The surface that this binder covered on Ribonuclease P protein component 2, from unclassified Candidatus Altiarchaeales, spans a helix, a loop and neighbouring strands. It offers aliphatic side chains to pack against, backbone groups to hydrogen-bond with, and a few charged residues. The binder was a helical miniprotein of 94 residues that met this surface with its second and third helices.

Target sequence: MFGWFSMPKLLPKTLRERNRYIAFEVVSNQRPSRRDLVSSLWYYHLRLWGEYGASRSSLWLMDWDKEKARGIIKVNHKSVDDVRATLALTSKIDRDDALIHVLKVSGTLKKARQAISK

Starting binder: SQEERLARFRELKGKHDALVEEYKDFPGLSDLYLAYVARFEQMAAIFEKVSKEYEEGPSERKATTLEYILDHLEAILELMRDAAAKMEEEAANS

This is the structural model for those sequences.
Amino acid sequence: MFGWFSMPKLLPKTLRERNRYIAFEVVSNQRPSRRDLVSSLWYYHLRLWGEYGASRSSLWLMDWDKEKARGIIKVNHKSVDDVRATLALTSKIDRDDALIHVLKVSGTLKKARQAISK
Amino acid sequence: SQEERLARFRELKGKHDALVEEYKDFPGLSDLYLAYVARFEQMAAIFEKVSKEYEEGPSERKATTLEYILDHLEAILELMRDAAAKMEEEAANS
Repeated sequence: MFGWFSMPKLLPKTLRERNRYIAFEVVSNQRPSRRDLVSSLWYYHLRLWGEYGASRSSLWLMDWDKEKARGIIKVNHKSVDDVRATLALTSKIDRDDALIHVLKVSGTLKKARQAISK
Repeated sequence: SQEERLARFRELKGKHDALVEEYKDFPGLSDLYLAYVARFEQMAAIFEKVSKEYEEGPSERKATTLEYILDHLEAILELMRDAAAKMEEEAANS
């Protein structure tokens, strides 16, 4: 509780990591599991950027709603374009053809969650 | 409307084809650029298939899918342009 009021943003903005949240929907014949989605995202991401480039993105699947086929990816603000390229080139998830449609890129998780809840 | 979707598709396809033609003889096309070209062509073919299915049996789900494909084609085209610009910059610096 006490740490919530200490305001960890005392660091200069140029030194603080800033995150972006990408809300997306998967269009595919089947709704993928979280595991298969994560595997596919990392397969394409590593293929495009190599281990060093991929690790710098801090790509993390925050939310996955399998019924709506919607989710949220957290990414380093400097790597948003790299992750958008990964999403654009992701063409298969677990052997099924797939399209990943970006619904919104947001500076806050709250706005990203609103985008997928519709 | 379907008329508007088809018009947007033709515009995007025209820009894609013009860009591909512009770079057809460029030495050392990057793998990333070529991947975007291929992805655009794949999604364009899917657009045409879903568009035909829509016209034979319209539905809101098909309309949403067509809009998503168009947004995707536009995003890929921007990535193609970015990759092409990087190829030119690297060639100029070599």

Structures and changes in binding were all computed predictions, with nothing measured at the bench. Each round made one or more substitutions in the parent sequence, meaning the best binder up to that point.

Round 1 tried R39H, which was predicted to bind far worse. From helix 2, the binder's R39 had hydrogen-bonded to the backbone of target A88, T90 and A98 while resting against L89 and S91. With histidine, the binder could not be placed reliably. A short ring probably cannot span backbone groups the way arginine's long, forked side chain can.

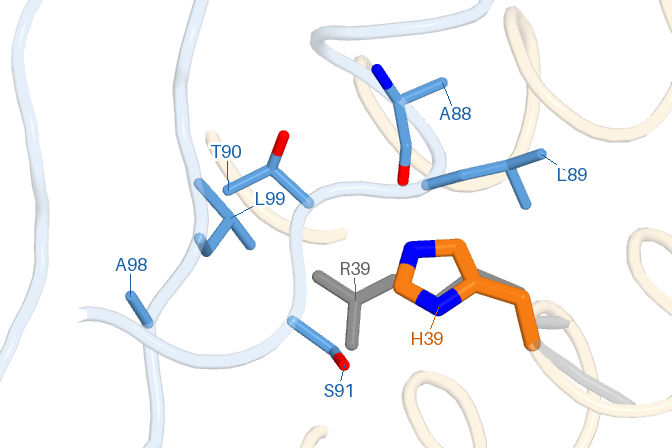
R39H laid onto the parent's pose, with the old side chain gray, the new one orange, and target residues including A88, T90 and A98 blue. Only one of the repeated predictions is pictured each time, with dashes for its possible hydrogen bonds; the text follows the consensus of the predictions, so the two can differ.

In round 2, Y36D+Y68F+I69F+L79M ranked far worse than the parent sequence and gave no trustworthy complex. Aspartate put a charge where the binder's Y36 had covered target L89, and phenylalanine removed the hydroxyl with which binder Y68 had hydrogen-bonded to target E25. Either could be costly, but the four substitutions shared a single result.

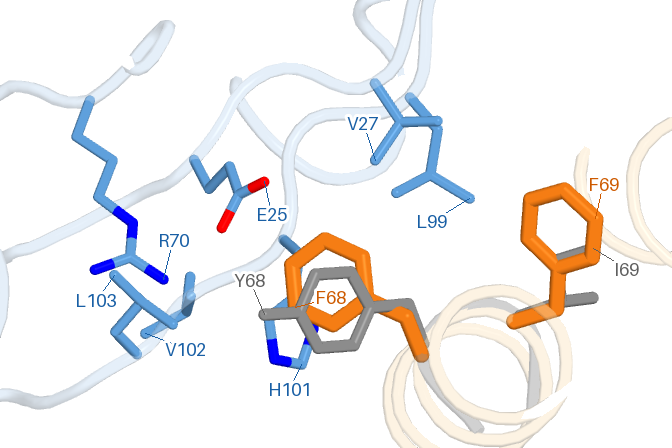
Y68F and I69F overlaid on the parent's pose, near target E25, V27, L99 and H101.

With H72R in round 3, computed binding went down sharply. The binder's H72, on helix 3, had lain against target A88 and L99 and hydrogen-bonded to the A88 backbone. Arginine may be too long for that spot, although the prediction was too uncertain to show where it went.

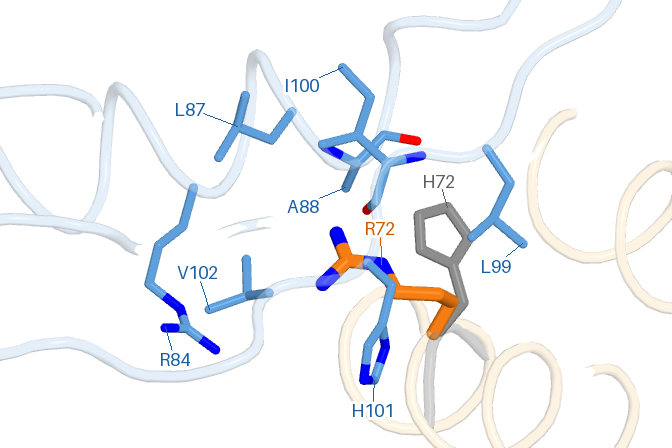
H72R overlaid on the parent's pose, beside target A88, L99 and I100.

Round 4 made Y68R, and the modelled interface improved greatly. Like the tyrosine, this helix 3 arginine lay against target V27 and H101, but it replaced the hydrogen bond to E25 with a salt bridge. Pairing opposite charges apparently outweighed any repulsion from the target's nearby R70. This variant became the parent sequence.

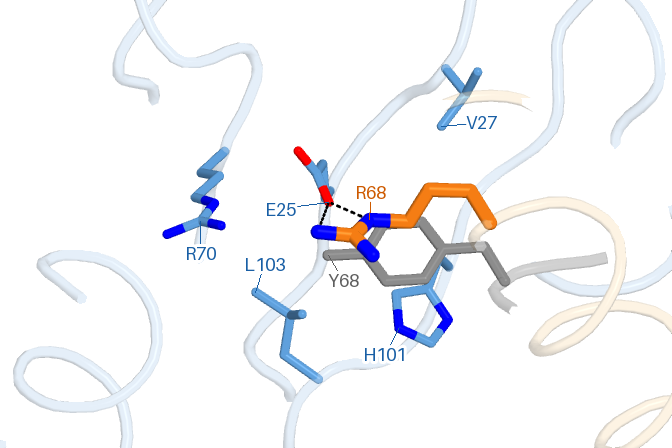
Y68R with target E25, V27, R70 and H101.

L79V, in round 5, scored far below the new parent. The binder's L79, further along helix 3, had only grazed target R84 and A88, yet valine left no dependable binding mode. Such light contact hardly explains so large a loss, though valine's shorter reach and lower preference for helices may have contributed.

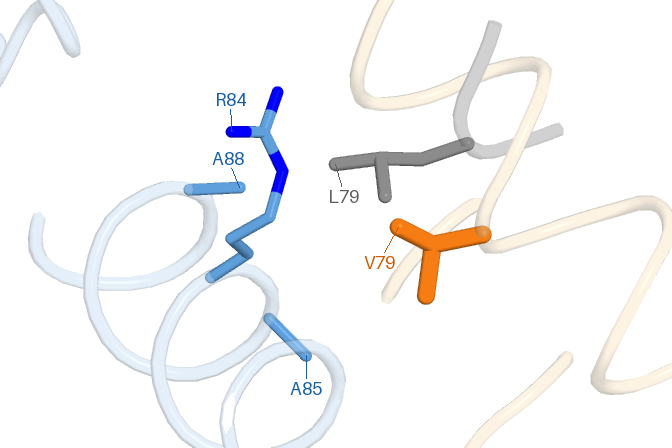
L79V with target R84, A85 and A88.

Round 6 tested L79M, which was predicted to bind better. Methionine settled against target R84 and A88, the residues leucine had merely brushed, probably because its unbranched, flexible chain reaches further. The substitution was carried forward. It had also been part of round 2, a reminder that a poor combination can contain a useful change.

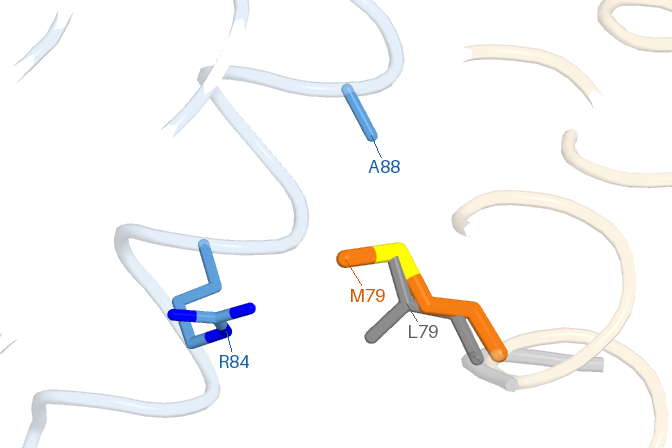
L79M with target R84 and A88.

In round 7, H72N ranked worse. Asparagine stayed in contact with target L99 but lost both the packing and the backbone hydrogen bond that histidine had made at A88. In this setting the smaller side chain seemed to gain nothing in return, and histidine stayed.

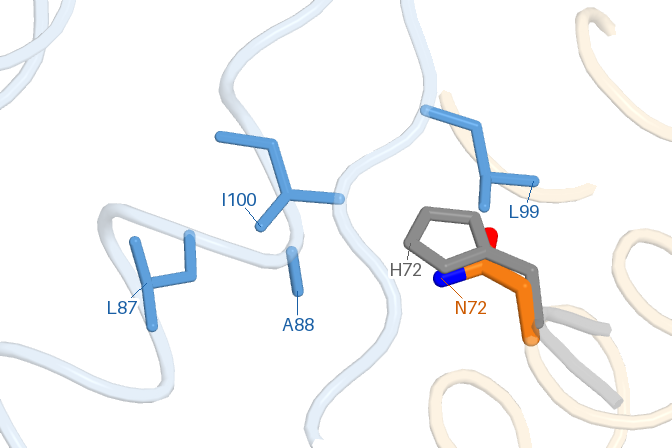
H72N with target A88, L99 and I100.

R61E, in round 8, left computed binding about the same and was not kept. The binder's R61 had skimmed target S28 and N29, while glutamate made no lasting contact. Even a charge reversal seemed to matter little at this fringe of the interface.

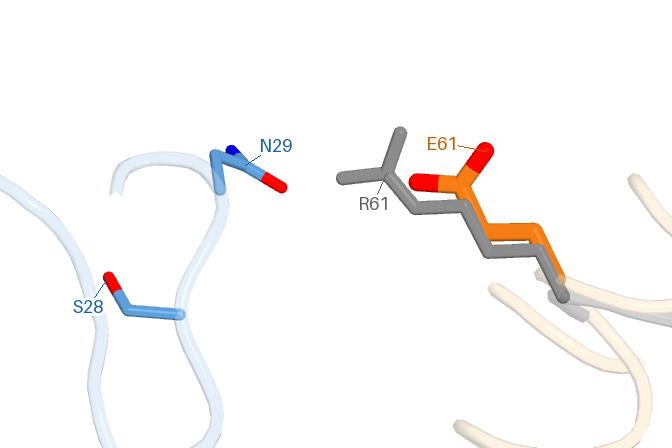
R61E with target S28 and N29.

Round 9 combined Y36I+R39L+Q42H+H72F, and the modelled interface deteriorated severely, leaving no credible placement. The binder's R39 and H72 had both hydrogen-bonded to the target backbone, which leucine and phenylalanine side chains cannot do. That is a plausible cause, though inseparable here from the changes beside target L89 and S91.

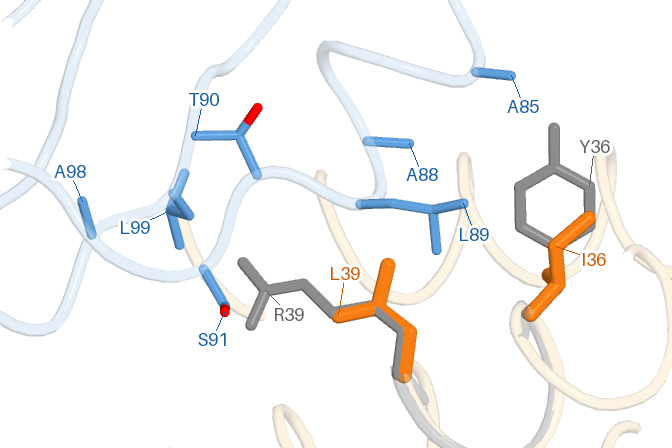
R39L and Y36I overlaid on the parent's pose, near target A85, A88, L89, T90 and A98.

In round 10, R68S scored below the parent sequence. Serine gave up the salt bridge to target E25 and the packing on H101, and only brushed V27 and L99. Position 68 appeared to need a side chain long enough to reach across these strands.

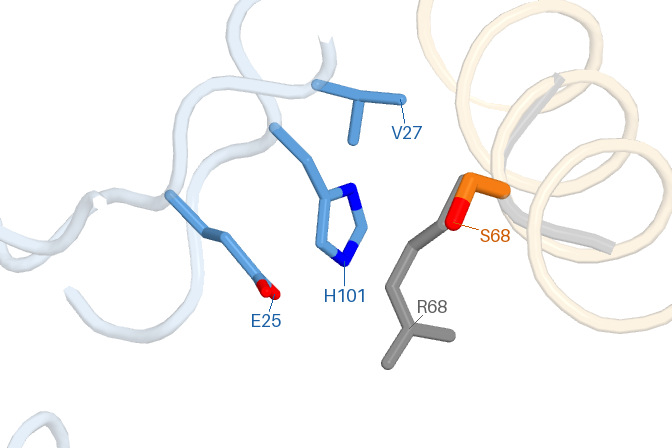
R68S with target E25, V27 and H101.

Round 11 brought Y36L+M43L+R68Y+H72N, and computed binding went up. The two helix 2 leucines took over the packing on target L89 and L99, respectively, and the binder's Y68 again hydrogen-bonded to target E25. Binder N72 touched target L99 and now hydrogen-bonded to the backbone of I100. Elsewhere, binder I76 gained contact with target A88, and binder M79 with target A85.

Taken singly, asparagine had ranked below histidine at 72, and tyrosine far below arginine at 68. Perhaps the combination let the helices seat a little differently, but no one substitution can take the credit. All four entered the parent sequence.

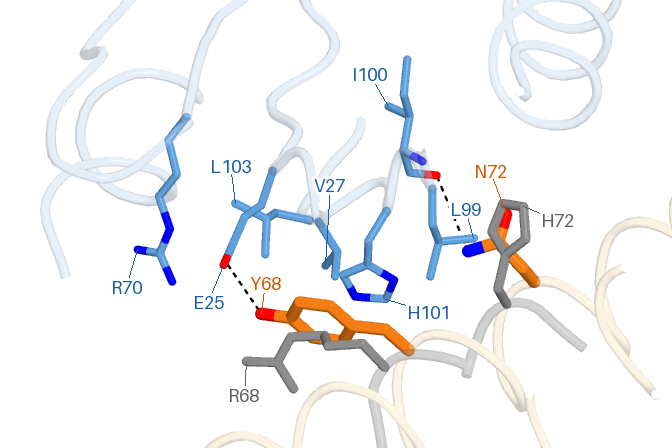
R68Y and H72N with target E25, V27, L99, I100 and H101.

Round 12, L32F+I46L+K62A+M79F, ranked about level with that parent and was set aside. The binder's F32 kept leucine's contacts with target L48 and W49 and added A85 and L89, whereas its F79 held target R84 and A85 but lost A88. Positions 46 and 62 made no persistent contact. A gain and a loss may have cancelled, or neither may have mattered much.

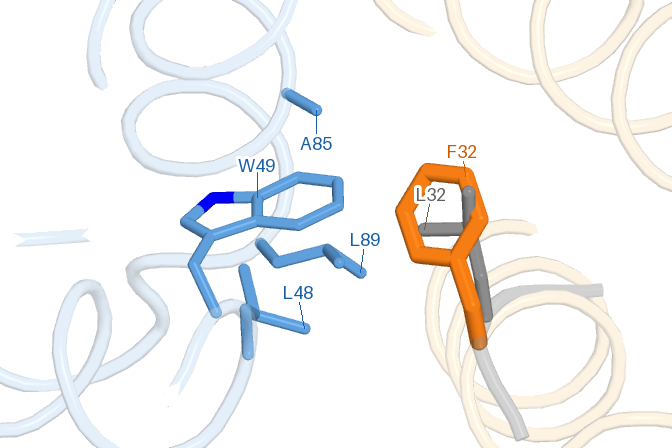
L32F with target L48, W49, A85 and L89.

In round 13, A35V+I69S+I76V+M79L was predicted to bind far worse. Binder V76 scarcely reached target A88, and binder L79 kept only target A85, while positions 35 and 69 retained their partners. Although the binder's Y68 picked up target L99, its L43 lost that residue and its R39 lost the hydrogen bond to target A98. The loosening seemed to extend across both helices.

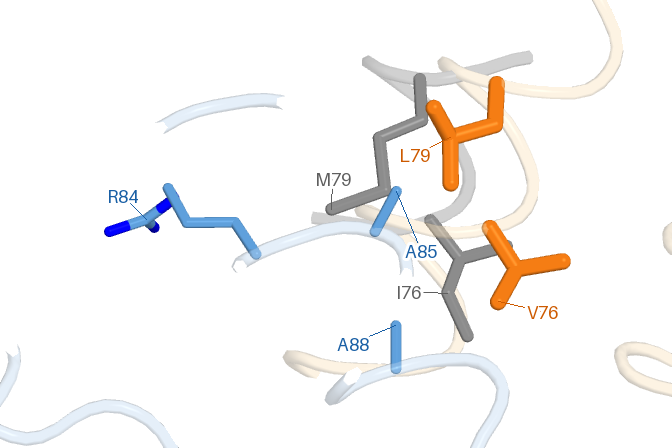
M79L and I76V with target R84, A85 and A88.

Round 14 made M79L alone, which ranked worse. Methionine had spanned target R84, A85 and A88, whereas leucine met only A85. This agreed with round 6, and the milder decline suggested that the other substitutions had added to the loss in round 13.

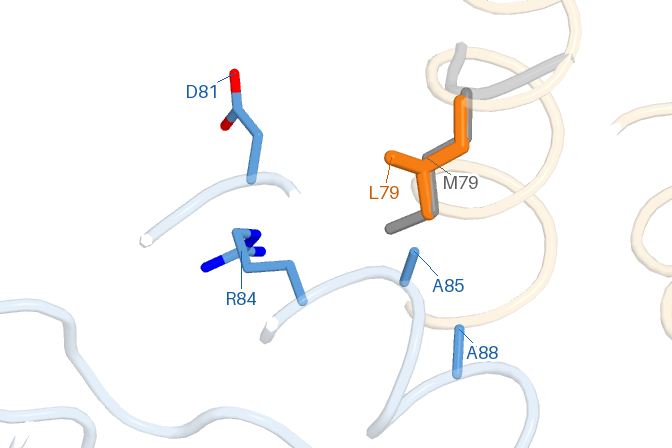
M79L with target D81, R84, A85 and A88.

With R39L in round 15, computed binding fell steeply, and no convincing complex emerged. Leucine is hydrophobic enough to suit target L89, but its side chain cannot replace arginine's hydrogen bonds to the surrounding backbone. Packing alone appeared insufficient here.

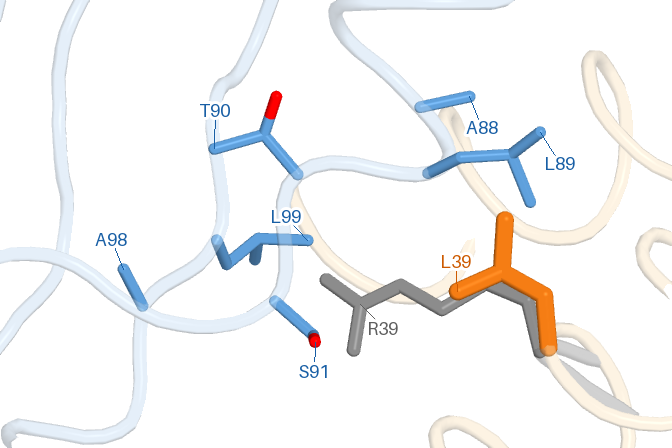
R39L overlaid on the parent's pose, near target A88, L89, T90 and A98.

Round 16 tried H16Y+S51A+Y68R+M79L, and the modelled interface deteriorated. Binder R68 restored the salt bridge to target E25, again close to R70, but binder positions 76 and 79 both lost their packing on target A88. Positions 16 and 51 had no stable target partners. Since M79L had been unfavorable alone, this result did not establish whether arginine helped or hurt.

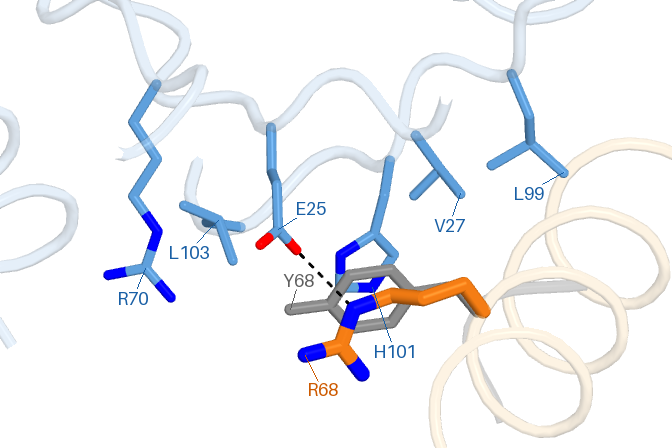
Y68R with target E25, V27, R70 and H101.

R39A, in round 17, scored far below the parent sequence. Cutting the side chain to a methyl group removed the hydrogen-bond donors and most of the stalk that had lain along target L89 and S91. The binder's position again became uncertain.

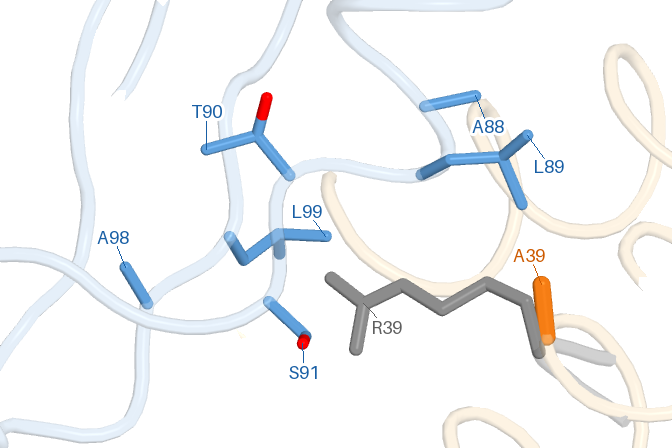
R39A overlaid on the parent's pose, near target A88, L89, T90, S91 and A98.

In round 18, E21D left predicted binding essentially unchanged and was not adopted. Neither acid at this helix 1 position engaged the target consistently, so shortening the side chain presumably had little to disturb.

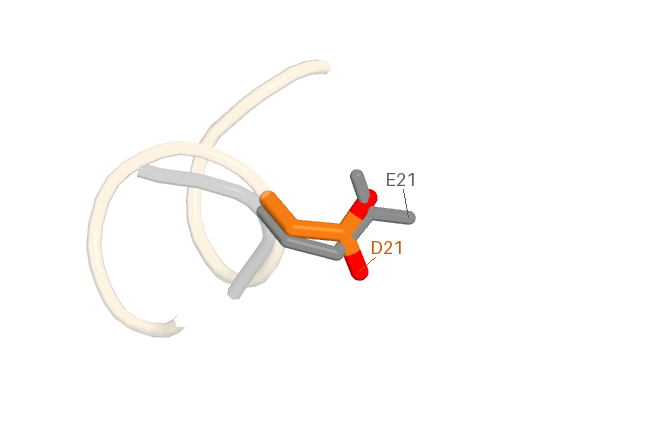
E21D, with no target residue near enough to be drawn.

Round 19 made R39W, which ranked far worse and could not be positioned with confidence. Tryptophan has bulk and one side-chain donor, but its rigid rings probably cannot reproduce arginine's bonds to target A88, T90 and A98.

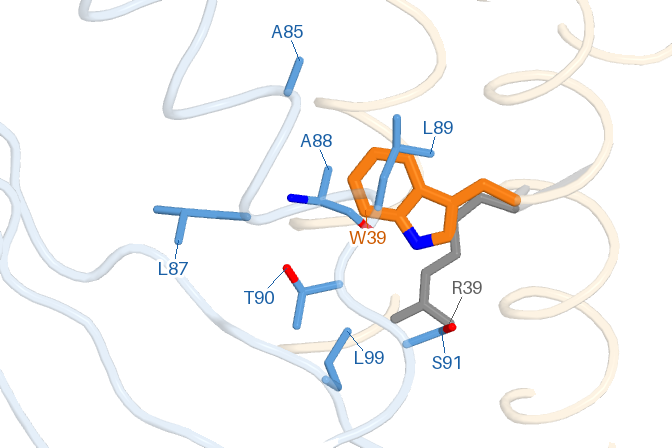
R39W overlaid on the parent's pose, near target A88, L89, T90 and S91.

The best design overall was the variant from round 11. It differed from the start by Y36L+M43L+H72N+L79M and was predicted to bind far better.

Final binder: SQEERLARFRELKGKHDALVEEYKDFPGLSDLYLALVARFEQLAAIFEKVSKEYEEGPSERKATTLEYILDNLEAILEMMRDAAAKMEEEAANS

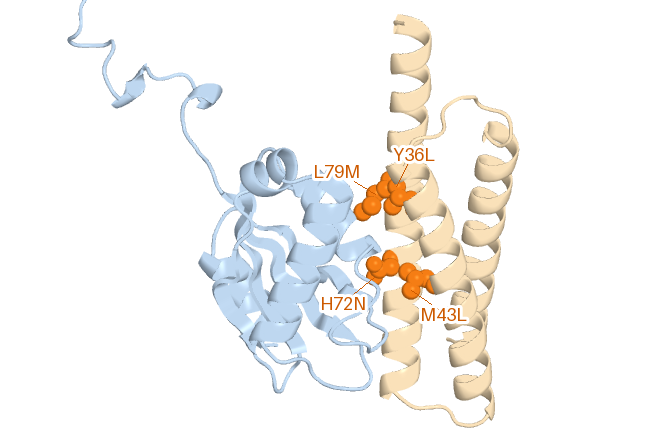
The final complex, with the target pale blue, the binder pale orange and side chains that differ from the start as orange spheres.

Against this target, the predictions favor arginine at binder position 39 above all, hydrogen-bonded to the backbone of target A88, T90 and A98. At 68 they favor a long polar side chain that covers target V27 and H101 and reaches E25: arginine led in the direct comparison, while tyrosine served in the best design. Position 72 suits a compact partner for the target backbone, either histidine or, with the accompanying substitutions, asparagine.

Around these polar contacts, the predictions favor hydrophobic packing, most clearly methionine at 79 against target R84, A85 and A88. The best design also placed its L32 on target L48 and W49, its A35 and L36 on target L89, its L43 on target L99 and its I76 on target A88, though none of these was tested alone. The changes to avoid are replacing R39, shrinking 68 to serine, putting arginine at 72, and using valine or leucine at 79.